The surface this binder covers is mostly helical, with a short stretch of loop, and it mixes hydrophobic side chains with charged ones. It belongs to a DUF3347 domain-containing protein from Flavobacteriaceae, and the binder is a nanobody. All structures and binding effects described here come from computation, not measurement.

Target: MRKTILTFLFVTCCISMNAQSTIDRATIKSSPDQVAEFCMEDIKLLSENFNQITDKQVKALYNLFEIKYTALSKDLTEKELTDLTNSIKERTKIVLGDDLYIEVSQNQDLFYRITGLAYLAQE

Starting nanobody: QVQLVESGGGLVQAGDSLRLSCAASGRSFGILEMGWFRQAPGKERERVASIFVVTGRTDYADSVKGRFTISRDNAKRTLYLQMNTLKPEDTAVYYCAAEVSPNTQYWGQGTQVTVSS

Co-folded model of the target and the binder:
Amino acid sequence: MRKTILTFLFVTCCISMNAQSTIDRATIKSSPDQVAEFCMEDIKLLSENFNQITDKQVKALYNLFEIKYTALSKDLTEKELTDLTNSIKERTKIVLGDDLYIEVSQNQDLFYRITGLAYLAQE
Amino acid sequence: QVQLVESGGGLVQAGDSLRLSCAASGRSFGILEMGWFRQAPGKERERVASIFVVTGRTDYADSVKGRFTISRDNAKRTLYLQMNTLKPEDTAVYYCAAEVSPNTQYWGQGTQVTVSS
Repeated sequence: MRKTILTFLFVTCCISMNAQSTIDRATIKSSPDQVAEFCMEDIKLLSENFNQITDKQVKALYNLFEIKYTALSKDLTEKELTDLTNSIKERTKIVLGDDLYIEVSQNQDLFYRITGLAYLAQE
Repeated sequence: QVQLVESGGGLVQAGDSLRLSCAASGRSFGILEMGWFRQAPGKERERVASIFVVTGRTDYADSVKGRFTISRDNAKRTLYLQMNTLKPEDTAVYYCAAEVSPNTQYWGQGTQVTVSS
């Protein structure tokens, strides 16, 4: 699970992600506005990096990210967090399809963010 | 708690242009898509144009392609519809709509556009 340093040449771009996109779980609140803001930021990052994502896929991903951030606003056990991230990962694959999912998964910092894997990693 | 207010409708002659505005207020985040719809008397409401907020991608009904242009001013939170080369068949009440999540939509009250021959 721990993410490899070898992707860190592009991860320099992730300084911007870490400033805005790596959200501390302890500060996440379940207000509709805050969840919506985080969802829109995830969608923005995906769309900026992968312009082939369709509007239909974006809407499906929004719903998925809403589930993710709503769950992250609660006190989750480590098992519940693992189950959440596995569920988000599988559903993201269904939404994007195999080819695009593989491309997205190669952008590891973005992939860790959108699937919730960043919240499992202890770095 | 998105509120939408349309303006800019009126009576014009065929061939004229008109620009509709839709001012959005309230919640500023989570709007996925905005659009213009129209309803002529005795007809079902139809989509005229839409813009996907994050990507800027637009879509148009065939009947208005090349004549109408949808745009959005993020700073003013205002959606526009530039309507050129208006025809009598464009006569309708025009509605602004915003989709906050795939199943949550907000609508304005509409503005009348009447195009006389």

Numbering runs sequentially along each chain, not by an antibody scheme. Substitutions are always in the nanobody, whose binding loops are CDR1, CDR2 and CDR3. Each variant is compared with the parent, the best design so far.

Does G30A give the target a stronger partner than the parent?

Prediction: No, an equivalent one. In CDR1, glycine grazes the target's M40, while alanine's added methyl rests against the target's A36. Meanwhile the binder's S101 loses its packing on target Y62, so gain and loss may cancel. The parent stays.

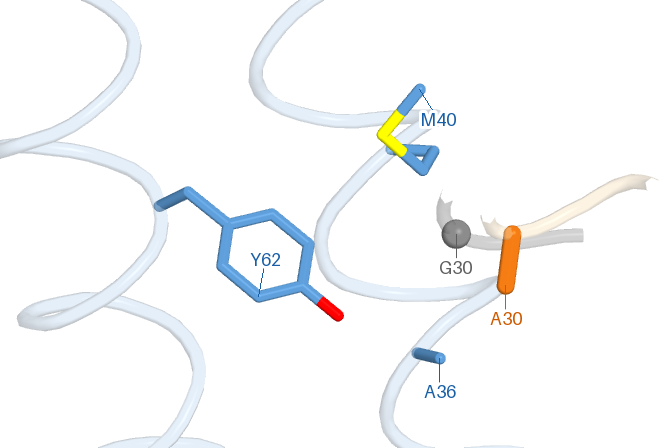
G30A near target A36, M40 and Y62, with the old side chain in gray, the new one in orange and target residues in blue. In every panel, a dashed line is a polar contact in that particular model; the discussion ignores those that don't recur across predictions.

Say we are deciding whether to order L32S: does it bind better or worse?

Prediction: Far worse; no convincing complex forms. This CDR1 leucine lies against the target's M40 and Y62. Serine is short and polar, and probably leaves that hydrophobic patch uncovered. L32 is kept.

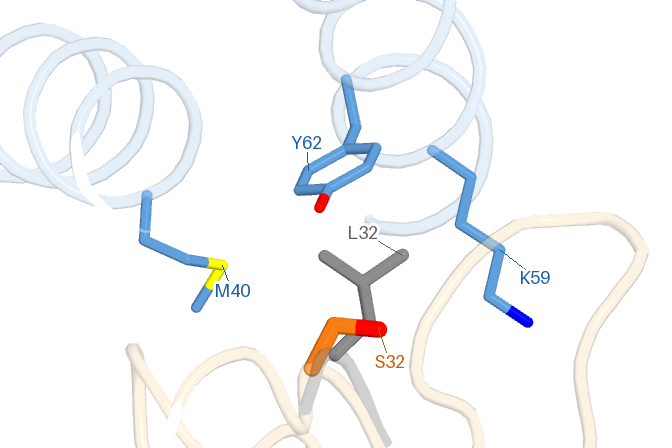
L32S laid onto the parent's pose, with target M40, K59 and Y62.

Is I31M with F52V expected to strengthen or weaken binding?

Prediction: Weaken it greatly, leaving no reliable pose. I31 in CDR1 only brushes target M40, whereas F52 in CDR2 spreads across target D55, V58 and K59. Valine offers less surface, but its effect cannot be separated from the methionine's. Neither is kept.

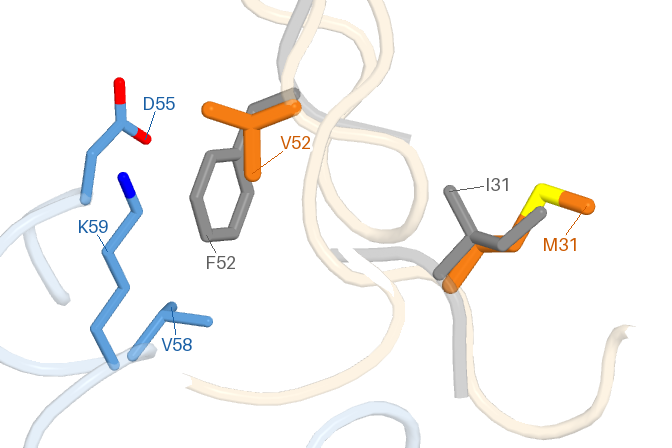
F52V and I31M, with target D55, V58 and K59.

Do R27A, F52Y and R57K together make a stronger partner?

Prediction: No, a much weaker one, with uncertain placement. In the parent, CDR1's R27 forms a salt bridge with target D33. CDR2's R57 forms another with target D55 and hydrogen-bonds to the backbone of target I53. Alanine removes the first charge, lysine may not reproduce arginine's bonding, and tyrosine adds a hydroxyl to a packed ring. Any could contribute, and all are dropped.

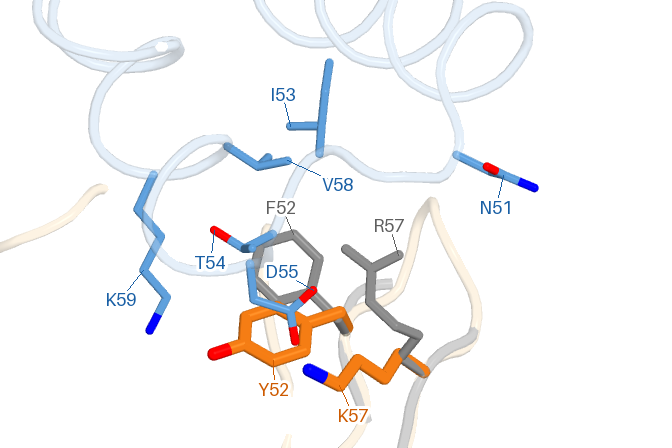
F52Y and R57K laid onto the parent's pose, near target I53, D55, V58 and K59.

Would a variant with R27N, G30R and S101I bind better or worse?

Prediction: Much worse; the binder finds no clear seat. Asparagine cannot keep the salt bridge to target D33, arginine brings bulk and charge beside target M40, and isoleucine enlarges a small CDR3 residue lying against target Y62. Crowding is plausible but untested on its own. The parent stands.

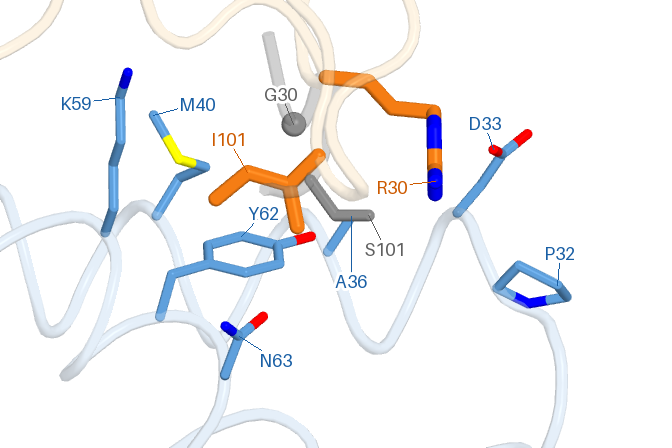
G30R and S101I, with target D33, A36, M40 and Y62.

Does combining F29L, V54I and T55V strengthen or weaken binding?

Prediction: It weakens it sharply, and no dependable pose emerges. CDR1's F29 leans on target E37. In CDR2, V54 meets target I43, and T55 skims target S47 and D55. These are modest substitutions, and the contacts do not explain so large a drop. None carries forward.

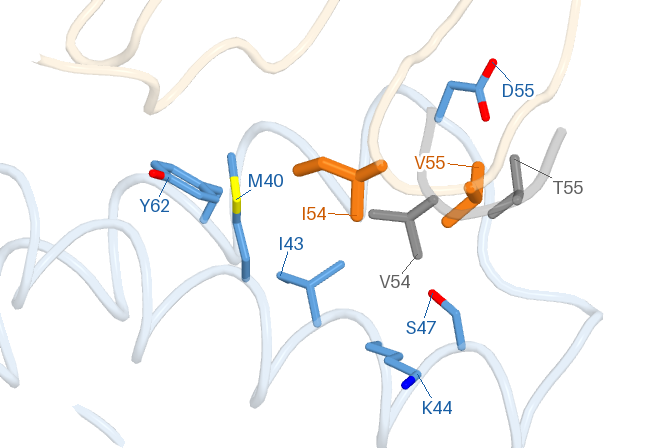
V54I and T55V, with target I43, S47 and D55.

Does the target get a stronger partner from R27K, E99K and V100I?

Prediction: No, a far weaker one that cannot be placed with confidence. R27K preserves the charge facing target D33, and CDR3's V100 has little contact with target Y62. The likeliest culprit is E99K, also in CDR3, which turns a salt bridge with target K59 into a meeting of like charges. The set is discarded.

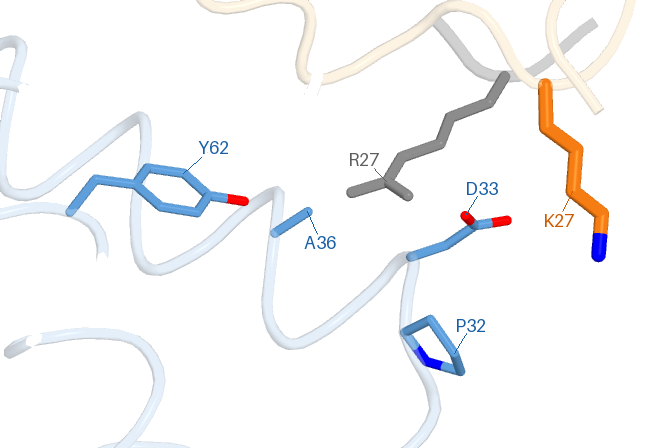
R27K laid onto the parent's pose, near target P32, D33 and A36.

If we ordered G30V with F52W, should we expect better or worse binding?

Prediction: Far worse, with no well-defined complex. Both add bulk, valine beside target M40 and tryptophan over target D55, V58 and K59. Either may be too large, and valine also restricts a backbone that glycine leaves flexible. The parent is unchanged.

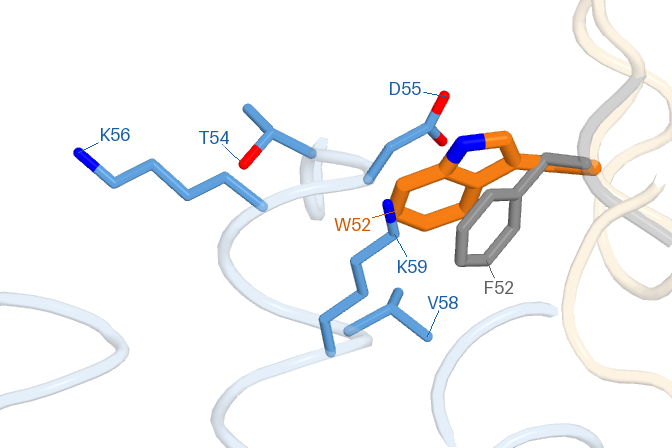
F52W laid onto the parent's pose, with target D55, V58 and K59.

Is P102M predicted to strengthen or weaken binding?

Prediction: Neither; it stays about the same. This CDR3 proline nestles against target K59, Y62 and N63, while methionine only grazes N63 and E66. The binder's L32 also leaves target M40. Perhaps in compensation, its S101 gains a hydrogen bond to target E66 and its F29 reaches target D33. Proline stays.

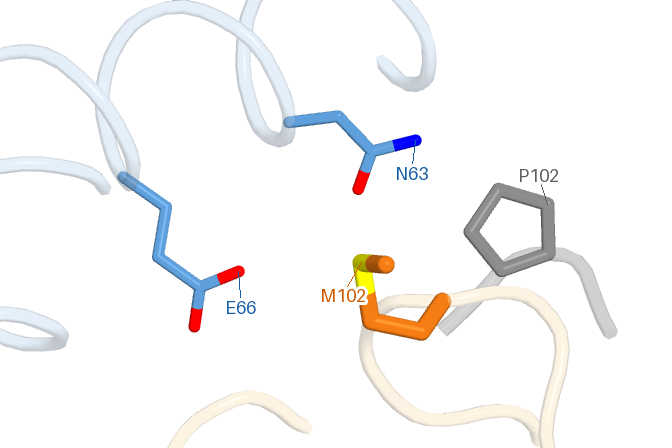
P102M beside target N63 and E66, with the parent laid onto the new pose.

Do R27S, G30F and E33I add up to a stronger partner?

Prediction: No, a much weaker one, lacking a credible pose. These CDR1 substitutions remove the salt bridges from R27 to target D33 and from E33 to target K59, and put a large ring beside target M40. The loss cannot be assigned to any one, and none is retained.

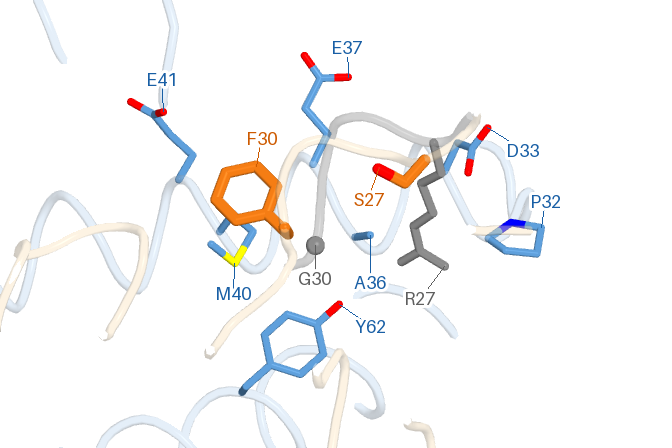
G30F and R27S laid onto the parent's pose, near target D33, A36 and M40.

Would F29A with F52I bind better or worse than the parent?

Prediction: Better, and the pose shifts. Position 29 gives up its packing on target E37 and now lightly touches target P32, D33 and A36. Isoleucine at 52 keeps the packing on target D55 but not on V58 or K59, and the binder's L32 slips off target M40. Lost contacts do not explain a gain, though shedding two rings may let the nanobody settle more comfortably. The pair shares the credit, and this variant becomes the parent.

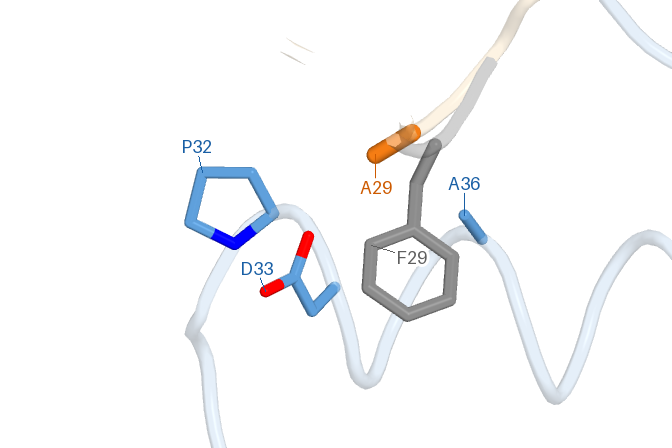
F29A beside target P32, D33 and A36, with the earlier binder laid onto the new pose.

Should E33L with N103Q strengthen or weaken binding?

Prediction: Weaken it severely; the binder's position becomes uncertain. CDR3's N103 has no lasting contact with the target, so suspicion falls on E33L. Leucine cannot replace glutamate's salt bridge to target K59, and the earlier variant lacking E33 also fares poorly. Both substitutions are set aside.

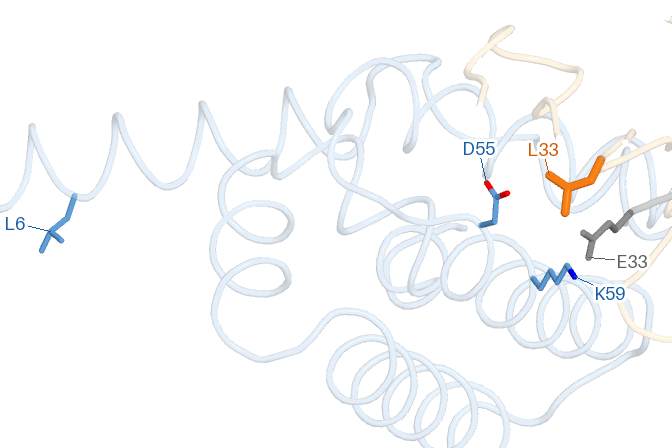
E33L, with target D55 and K59.

Does P102Y give the target a stronger partner?

Prediction: Yes, a stronger one. In this parent, the proline's backbone hydrogen-bonds to target N63. Tyrosine preserves that bond and also packs against N63. A flat ring may suit this spot better than flexible methionine, although methionine was tried in a different parent. P102Y carries forward.

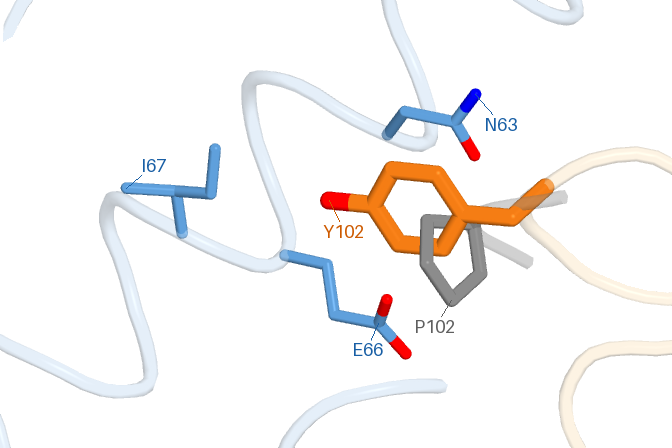
P102Y, with target N63, E66 and I67.

Thinking of ordering S28T, S101G and N103G together, do we expect better or worse binding?

Prediction: Better. In CDR1, position 28 loses its faint touch on target D33. In CDR3, S101 packs on target Y62 and hydrogen-bonds to E66, whereas glycine merely skims Y62 and N63. Position 103 still makes no steady contact, and the binder's R57 loses a hydrogen bond to the backbone of target N51. The contacts do not account for the gain; glycines flanking Y102 might help the loop present its ring. All three join the parent.

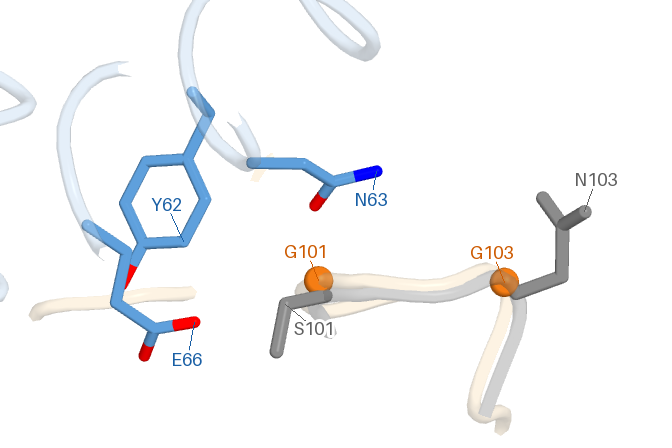
S101G and N103G, with target Y62, N63 and E66.

Are L32R, R57I and E99R together predicted to strengthen or weaken binding?

Prediction: Weaken it drastically, with no trustworthy pose. L32 now packs on target M40, K59 and Y62, and arginine puts a charge into that patch. Isoleucine cannot make R57's side-chain bonds to target D55 and the I53 backbone. E99R sets a positive charge against target K59. Each is a plausible cause, and the parent stays.

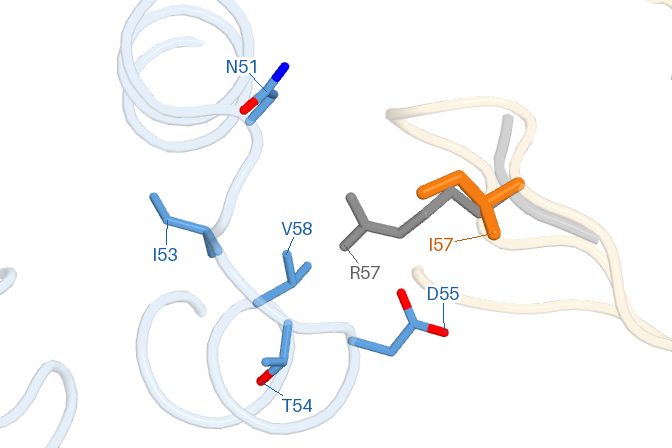
R57I laid onto the parent's pose, near target N51, I53 and D55.

Does R27G make a stronger partner than the parent?

Prediction: No, an equivalent one. In this parent, R27 rests on target P32 and no longer forms its salt bridge with D33. Glycine makes no steady contact, suggesting that this packing contributes little. The substitution is not adopted.

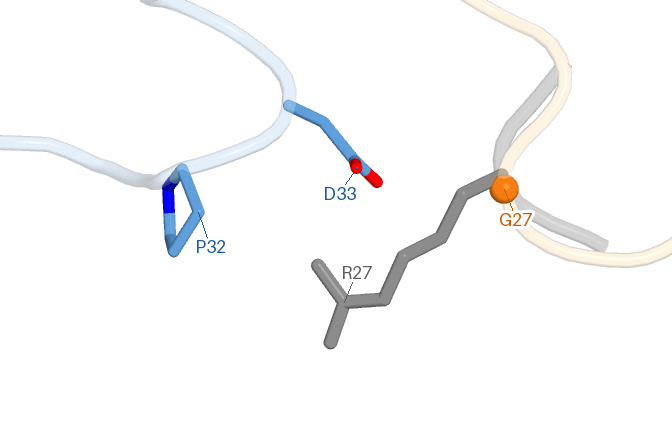
R27G, with target P32 and D33.

The best design overall carries S28T, F29A, F52I, S101G, P102Y and N103G. It is predicted to bind far better than the starting nanobody, with a confidently modelled interface.

Final nanobody: QVQLVESGGGLVQAGDSLRLSCAASGRTAGILEMGWFRQAPGKERERVASIIVVTGRTDYADSVKGRFTISRDNAKRTLYLQMNTLKPEDTAVYYCAAEVGYGTQYWGQGTQVTVSS

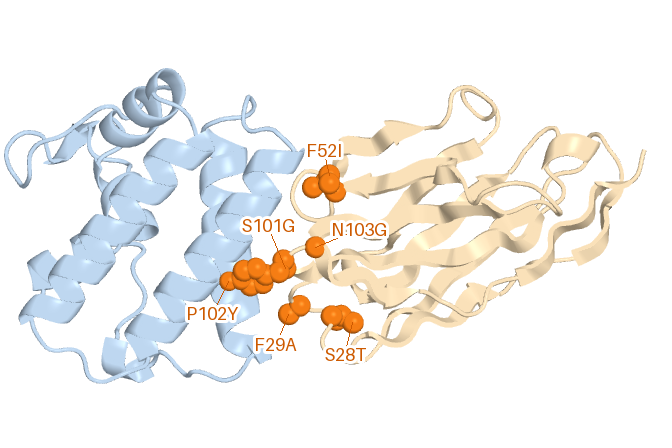
The final complex, with the target in pale blue, the binder in pale orange and side chains that differ from the start as orange spheres.

So what does this target want? The predictions favor a hydrophobic side chain at binder position 32, where leucine covers target M40, K59 and Y62. They favor acidic residues at 33 and 99 to pair with target K59, and arginine at 57 to engage target D55 and the I53 backbone, although these three were only changed alongside other positions. Valine at 54 adds packing on target I43 and K44.

At binder position 102, the predictions favor tyrosine against target N63, with flanking glycines in a combination that includes S28T. Alanine at 29 and isoleucine at 52 are favored as a pair, while position 27 appears tolerant in the final design. The clearest thing to avoid is a small polar residue at 32. With less certainty, the predictions also argue against anything bulkier than alanine at 30, losing the acid at 33, and a positive charge at 99, facing the target's K59.